# Substitutions in a minibinder for a Daphnia nucleoplasmin-like protein

The target is a nucleoplasmin-like domain-containing protein from Daphnia.

Target sequence: MQACPSDRSFWGMAIQPGIKHSFTVERPLHVSKATIDIRSIMKKNAAVTSLLVDSEDYKEIVLCNLYMTQGLTCPSNYKSLKPEADLNLYFKAGQKITFFSAKHVSSESGLKEAVIHLSGYQL

Starting binder: GIKLSEKDLEKVRKELLKIKKKAERALKKASDDEKIVIVAHFADDVAEVINKYRGQNSAILPASINNVILKFEKSNGFDELMKETKKFFQ

Co-folded model of the target and the binder:
Amino acid sequence: MQACPSDRSFWGMAIQPGIKHSFTVERPLHVSKATIDIRSIMKKNAAVTSLLVDSEDYKEIVLCNLYMTQGLTCPSNYKSLKPEADLNLYFKAGQKITFFSAKHVSSESGLKEAVIHLSGYQL
Amino acid sequence: GIKLSEKDLEKVRKELLKIKKKAERALKKASDDEKIVIVAHFADDVAEVINKYRGQNSAILPASINNVILKFEKSNGFDELMKETKKFFQ
């Protein structure tokens, strides 16, 4: 199905920490990628930000965990950074969905506001 | 939504146990800040296994499973992980 003639449009949304972003999908929506805004975690941080979704049929589904660990040494098999994730999610016209985030910290690390940018397209 | 055979559930258990052992070794040496990154990798690895058996590429993980992993400090965390995983595949 990939490229539809001229009907496909780019779609994006910024998910602010502490805010649930609810809307009704107007046209079939593909959410393709989530990216953490690195400006929102510029300090030394040991934090994980989970992106979650609610719908009428399901609640609190974790779509990805994103993280950056400036100034930390991770064991050799672990990346210190995961600023983005591919999502490959489809939502139907008429579906009510809510995106939100949850932050996980081990201590007062100085991480405050992790903004997540969602991107994709609508048909 | 996909139900797994007992054989496939045992394969899932073995893959998750391997991932758990890797995470436990890393956690022994980790500072508190490093621990949160290690458990995030653990969650990513678990999601990969689950989605492999779902036949999908998305990293979807029920919050019940994700929460167990992100608070993996408990001694019985693997049993809870398997319990939630089995529920997901029913």
């Amino acid at each position: 199905m990939q490229a539809c003639p001229s009907d496909r449009s780019f779609w994006g949304m910024a998910i602010q920490p502490g805010i649930k972003h609810s809307f009704t999908v107007e046209r079939p929506l593909h959410v393709s990628k989530a990216t953490i805004d690195i400006r929102s975690i510029m300090k030394k941080n040991a934090a994980v930000t989970s992106l979650l979704v609610d719908s009428e049929d399901y609640k609190e589904i974790v779509l990805c965990n994103l993280y950056m660990t400036q100034g930390l040494t991770c064991p050799s098999n672990y990346k210190s950074l995961k600023p983005e994730a591919d999502l490959n999610l489809y939502f139907k016209a008429g579906q009510k969905i809510t995106f939100f985030s949850a932050k996980h910290v081990s201590s007062e690390s100085g991480l405050k506001e992790a903004v997540i940018h969602l991107s994709g397209y609508q048909l | 939504g996909i139900k797994l055979s007992e054989k496939d559930l045992e394969k899932v258990r073995k893959e998750l146990l391997k991932i758990k052992k890797k995470a436990e070794r890393a956690l022994k040496k980790a500072s508190d800040d490093e621990k949160i990154v290690i458990v995030a990798h653990f969650a990513d690895d678990v999601a990969e296994v689950i989605n492999k058996y779902r036949g999908q590429n998305s990293a979807i993980l029920p919050a019940s499973i994700n929460n167990v992993i992100l608070k993996f400090e408990k001694s019985n965390g693997f049993d809870e992980l398997m319990k939630e995983t089995k529920k997901f595949f029913q």

All structures and binding outcomes here are computed predictions, not laboratory measurements.

## Mutant 1

How does a binder with Asn66→Lys and Leu70→Ala compare with the reference, the best design so far?

It is predicted to bind more weakly. In the binder's third helix, Lys66 still touches target Val62 but loses asparagine's hydrogen bond to target Asn65. Little Ala70 lets go of target His104, and the whole binder shifts. Either substitution could be responsible.

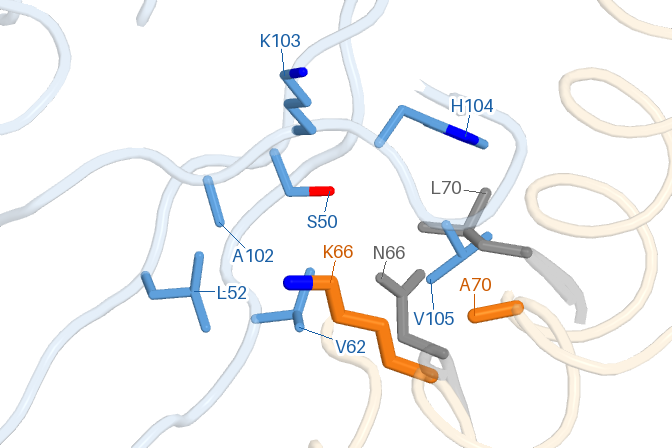
Asn66→Lys and Leu70→Ala near target Val62 and His104, with old side chains gray, new ones orange and target residues blue. Dashes in these pictures mark polar contacts in a single prediction; the text counts only contacts that most of the models share.

## Mutant 2

Is Asp33→Glu with Ile38→Phe an improvement?

No, it is a predicted step backward. In the second helix, Asp33 hydrogen-bonds to target Ser106, and Ile38 rests against target Pro75 and Tyr78. Both replacements are larger and may fit poorly, but the mutant cannot be placed reliably.

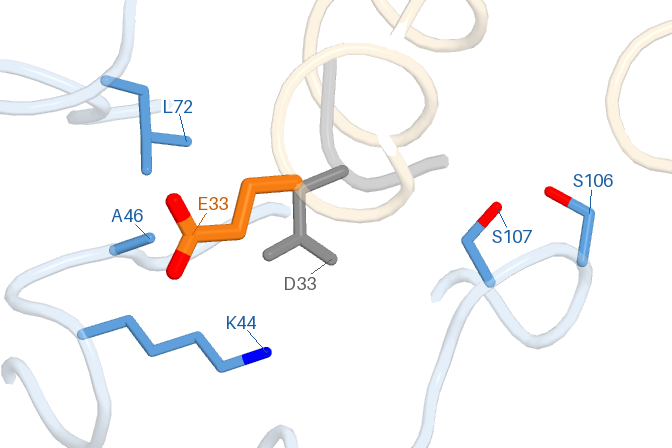
Asp33→Glu beside target Ala46, Leu72 and Ser106.

## Mutant 3

Where does Lys22→Arg land relative to the reference?

Below it, in the prediction. Lys22, in the first helix, leans on target Tyr78. Arginine keeps the positive charge, yet the binder's position becomes uncertain. The contacts do not explain why.

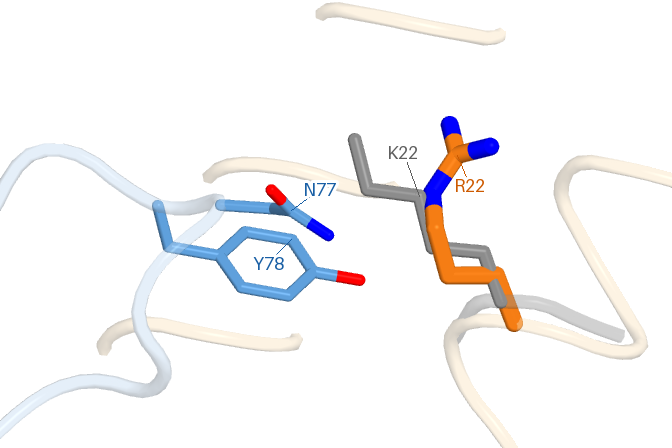
Lys22→Arg, overlaid on the earlier design's pose, near target Asn77 and Tyr78.

## Mutant 4

What do Ile38→Thr and Pro62→Asn do to binding?

They sharply erode predicted binding, leaving no dependable arrangement. Threonine offers target Pro75 and Tyr78 less nonpolar surface than isoleucine. Binder Pro62 only grazes target Glu60 and Ile61, but its rigid ring may help shape its loop.

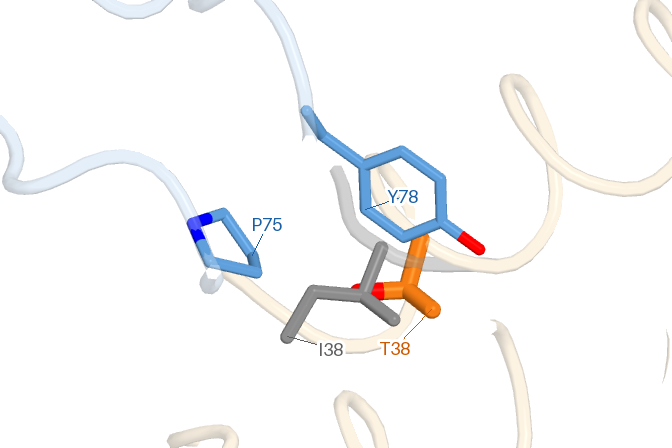
Ile38→Thr beside target Pro75 and Tyr78.

## Mutant 5

A colleague wonders about Asp32→Glu with Ala40→Phe: stronger or weaker?

Weaker, the prediction says, and with no settled binding position. In the second helix, Asp32 hydrogen-bonds to target Ser106 through its backbone, which glutamate could also do. Ala40 nestles against target Val48 and Tyr67, where a phenyl ring may lack room, though neither substitution is tested alone.

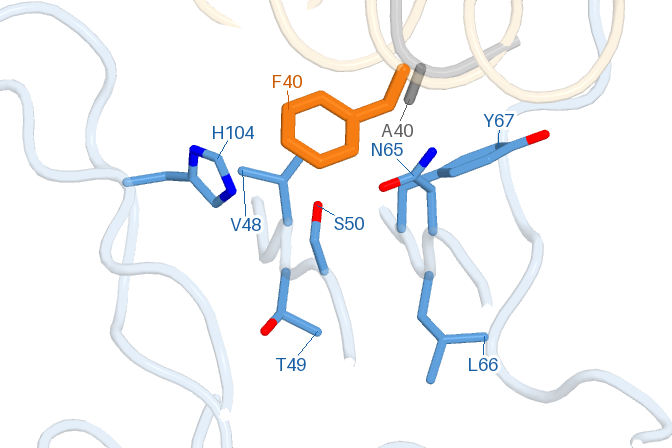
Ala40→Phe near target Val48, Asn65 and Tyr67.

## Mutant 6

How does the Ala40→Ser, Asp44→Ala mutant bind compared with the reference?

Far more weakly, by prediction, and its placement is unclear. Serine brings a hydroxyl to the largely nonpolar contact with target Val48 and Tyr67. One turn along the helix, alanine can make neither Asp44's salt bridge to target Lys82 nor its hydrogen bond to target Tyr67.

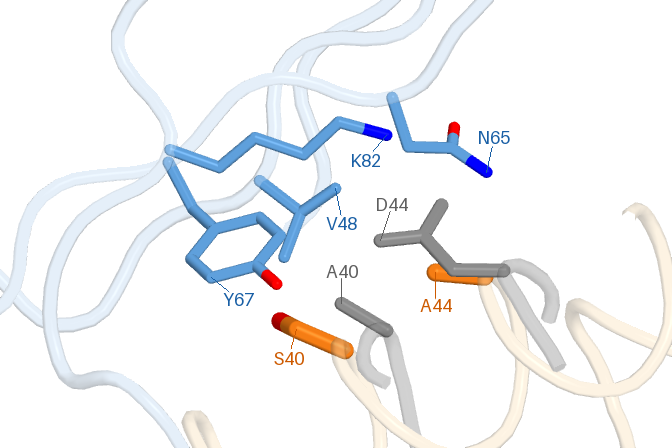
Ala40→Ser and Asp44→Ala, overlaid on the earlier design's pose, near target Val48, Tyr67 and Lys82.

## Mutant 7

Is Asn66→Leu an improvement?

Yes, a predicted improvement, and it becomes the reference. Leu66 gives up the hydrogen bond to target Asn65 but stays against target Val62, which plausibly prefers a nonpolar neighbor to asparagine or lysine. Elsewhere, binder Val37 gains target Pro75 and Tyr78, while binder Lys22 leaves that tyrosine. Mutant 1 shares those shifts, so they alone cannot explain the gain.

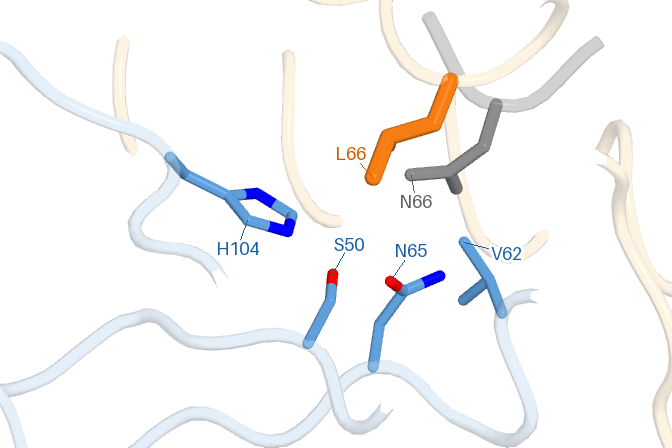
Asn66→Leu beside target Val62, Asn65 and His104.

## Mutant 8

Where does Val37→Tyr with Leu61→Asn land?

Far below the reference, with no trustworthy predicted complex. Val37, in the second helix, fits among target Thr69, Pro75 and Tyr78, where tyrosine may be too large. Loop residue Leu61 pairs its backbone with target Val62 and also lies against it, a nonpolar contact that asparagine would suit less well.

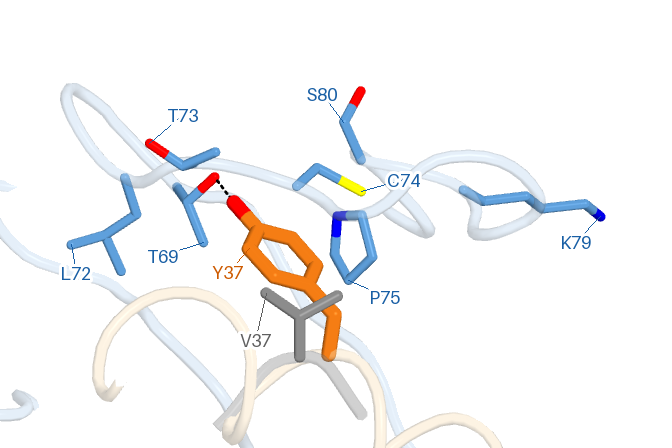
Val37→Tyr near target Thr69, Pro75 and Lys79.

## Mutant 9

How do Ile36→Leu and Ile60→Val change binding?

They erode predicted binding. In the second helix, Leu36 keeps target Val105 and Leu111 and adds Ser106, but loses Val48 and Leu72. In the loop, the shorter Val60 still meets target Ile61. Binder Val37 also slips off target Pro75. Side-chain shape seems to matter even among similar nonpolar residues.

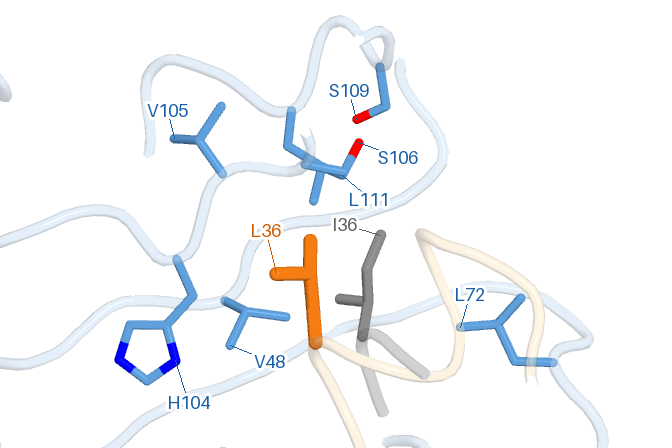
Ile36→Leu among target Val48, Leu72, Val105 and Leu111.

## Mutant 10

What should a colleague expect from Asp44→Gly with Asn57→Ser?

Much weaker predicted binding, with no clear docking position. Glycine removes Asp44's salt bridge to target Lys82 and its hydrogen bond, now to target Asn65, and may loosen the helix. Loop residue Asn57 merely brushes target Asn88. With mutant 6, this points toward Asp44 without isolating it.

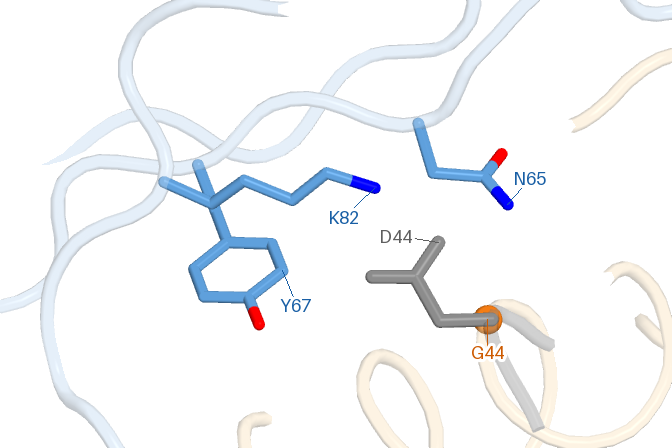
Asp44→Gly, overlaid on the earlier design's pose, near target Asn65, Tyr67 and Lys82.

## Mutant 11

How does the His41→Glu mutant compare with the reference?

It is predicted to bind far more weakly and cannot be positioned with confidence. From the second helix, His41 lies against target Tyr67, Tyr78 and Lys79, hydrogen-bonding to Tyr67 and to the Lys79 backbone. Glutamate lacks the ring and cannot ordinarily donate a hydrogen bond, which probably explains the loss.

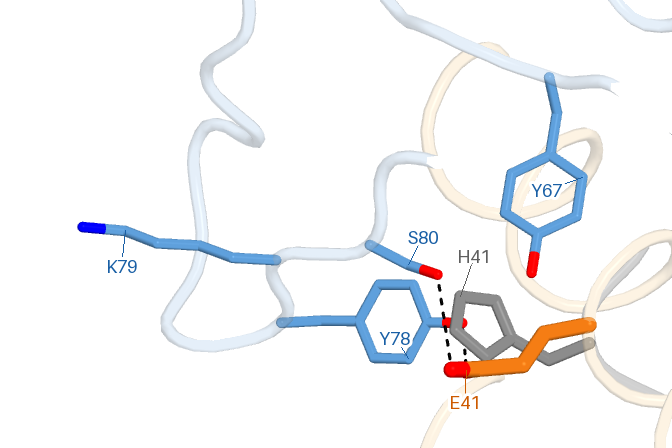
His41→Glu among target Tyr67, Tyr78 and Lys79.

## Mutant 12

Is Asp33→Ala with Glu34→Ala an improvement?

No, it is a large predicted step backward, with no reliable fit. Early in the second helix, Asp33 touches target Leu72, and Glu34 touches target Thr73 and Pro75. Alanines may be too short to reach this target loop, and they also remove the negative charges.

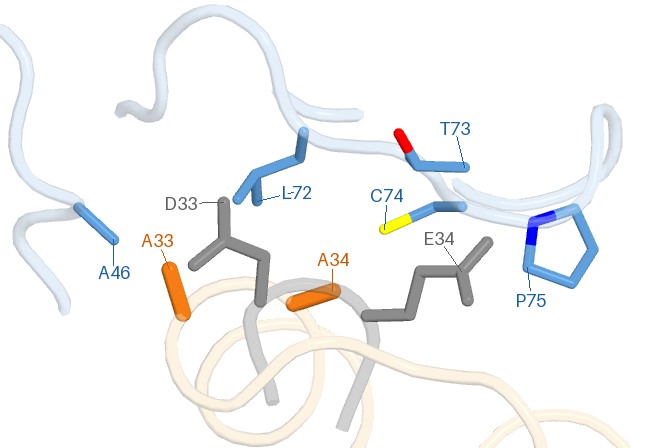
Asp33→Ala and Glu34→Ala near target Leu72, Thr73 and Pro75.

## Mutant 13

Where does Ser58→Asn with Ala59→Asn land?

Far above the reference in predicted binding, so both substitutions carry forward. In the binder's loop, Asn58 settles against target Leu89, which serine only skimmed, while Asn59, like alanine, hardly reaches target Val62 and Leu63. Binder Asn57 gains a backbone hydrogen bond to target Asn88, although binder Ile36 loses target Val48 and Val105. A better-seated loop may be the reason, but these modest changes only partly explain so large a gain.

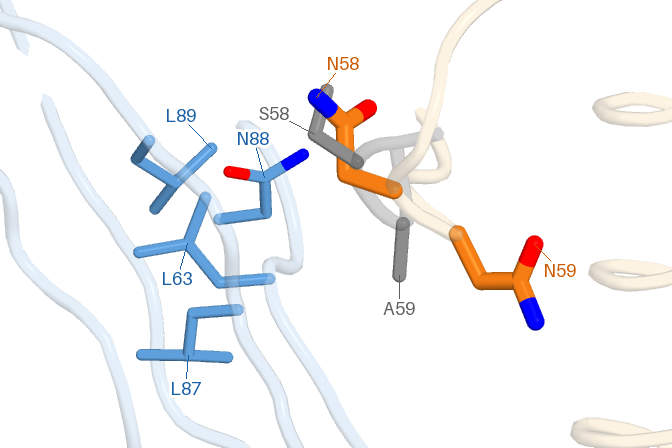
Ser58→Asn and Ala59→Asn near target Leu63, Asn88 and Leu89.

## Mutant 14

What do Glu34→Met and Ile60→Phe do to binding?

They boost predicted binding and join the reference. Met34 trades glutamate's contact with target Thr73 for Leu72 and Cys74, keeping Pro75. Phe60 retains target Ile61 and Leu63 and extends to Tyr58 and Leu89. Binder Asp33 also gains a salt bridge to target Lys112. Both new side chains plausibly cover nonpolar surface better, but their shares cannot be separated.

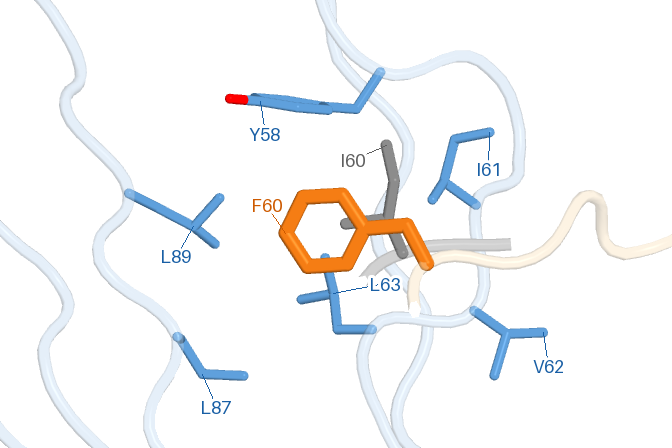
Ile60→Phe among target Tyr58, Ile61, Leu63 and Leu89.

## Mutant 15

A colleague asks about Asn59→Tyr: stronger or weaker?

Weaker, according to the prediction. Where asparagine scarcely touches the target, Tyr59 meets its Val62, Leu63 and Cys64 and hydrogen-bonds to its Asn65. However, binder Asp33 swaps its salt bridge to target Lys112 for a hydrogen bond to target Ser106, and binder Ile36 also leaves that lysine. The bulky ring may gain local contact at the expense of fit elsewhere.

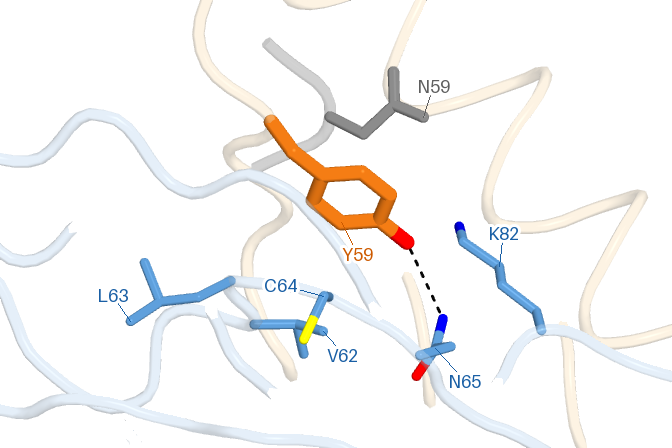
Asn59→Tyr beside target Val62, Leu63, Cys64 and Asn65.

## Mutant 16

How does the Ala43→Ile, Leu61→Arg mutant compare with the reference?

Its predicted binding is far weaker and its placement uncertain. Ala43, in the second helix, sits just within reach of target Asn65, and isoleucine may crowd it. Arginine adds charge where Leu61 pairs backbones with target Val62. Mutant 8 also fares badly without Leu61, though again alongside another substitution.

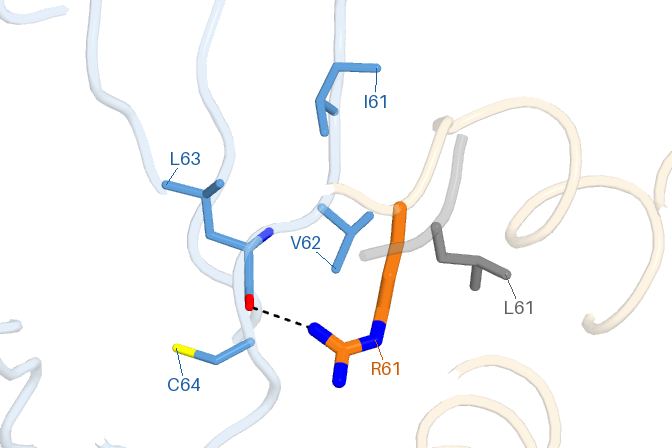
Leu61→Arg beside target Ile61, Val62 and Leu63.

## Mutant 17

Is Met34→Glu with His41→Gln an improvement?

No, it is a predicted step backward. Glu34 only brushes target Leu72 and Thr73, losing methionine's hold on Cys74 and Pro75. Gln41 keeps target Tyr78 and the hydrogen bond to the Lys79 backbone, but loses Tyr67. Unlike glutamate, glutamine can donate that bond, yet neither supplies histidine's ring. Binder Asp33 also loses its salt bridge to target Lys112.

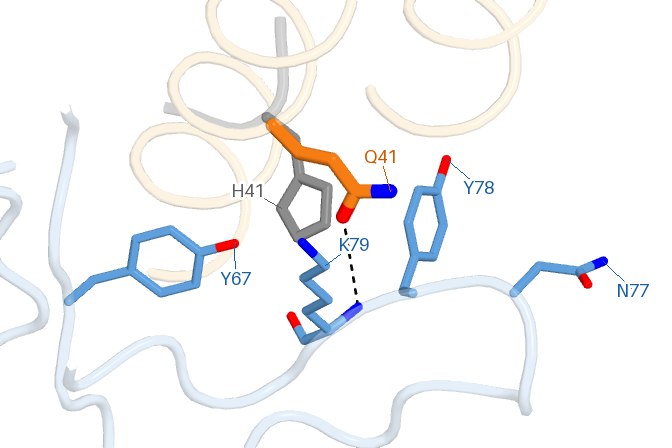
His41→Gln among target Tyr67, Tyr78 and Lys79.

## What does this target want from a binder?

The best design is mutant 14, which carries Glu34→Met, Ser58→Asn, Ala59→Asn, Ile60→Phe and Asn66→Leu. It is predicted to bind far better than the starting binder, with a confidently modelled interface.

Final binder: GIKLSEKDLEKVRKELLKIKKKAERALKKASDDMKIVIVAHFADDVAEVINKYRGQNNNFLPASILNVILKFEKSNGFDELMKETKKFFQ

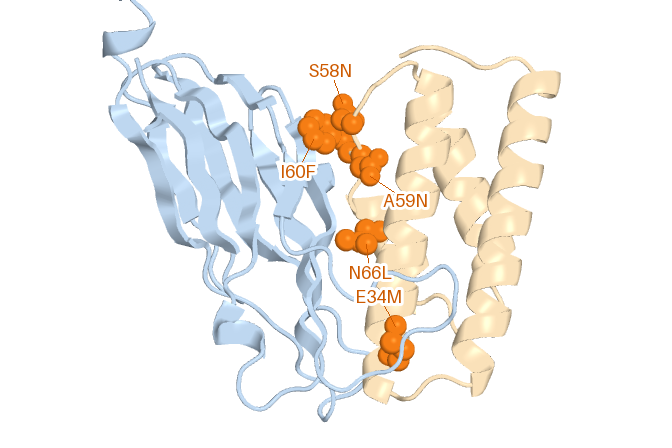
The final complex, with the target pale blue, the binder pale orange and side chains that differ from the start as orange spheres.

Along the binder's second helix, the predictions favor His41 against target Tyr67, Tyr78 and Lys79, with Asp33 and Asp44 pairing with target Lys112 and Lys82. Nonpolar side chains fill the space between: Met34 on the target's Leu72–Pro75 loop, Ile36 on its Val48, Val37 and a small Ala40 on its Tyr67, and Ile38 on its Tyr78.

In the binder's loop and third helix, they favor asparagines at 58 and 59, Phe60 in the patch around target Ile61 and Leu89, and leucines at 66 and 70 against target Val62 and His104. Binder Leu61 and Ala63 pair backbones with the target strand holding Glu60 and Val62.

Single substitutions argue against glutamate at binder position 41, tyrosine at 59 and arginine at 22. Less directly, paired substitutions suggest avoiding bulky rings at 37, 38 and 40, polar or charged residues at 61, and removal of either Asp33 or Asp44.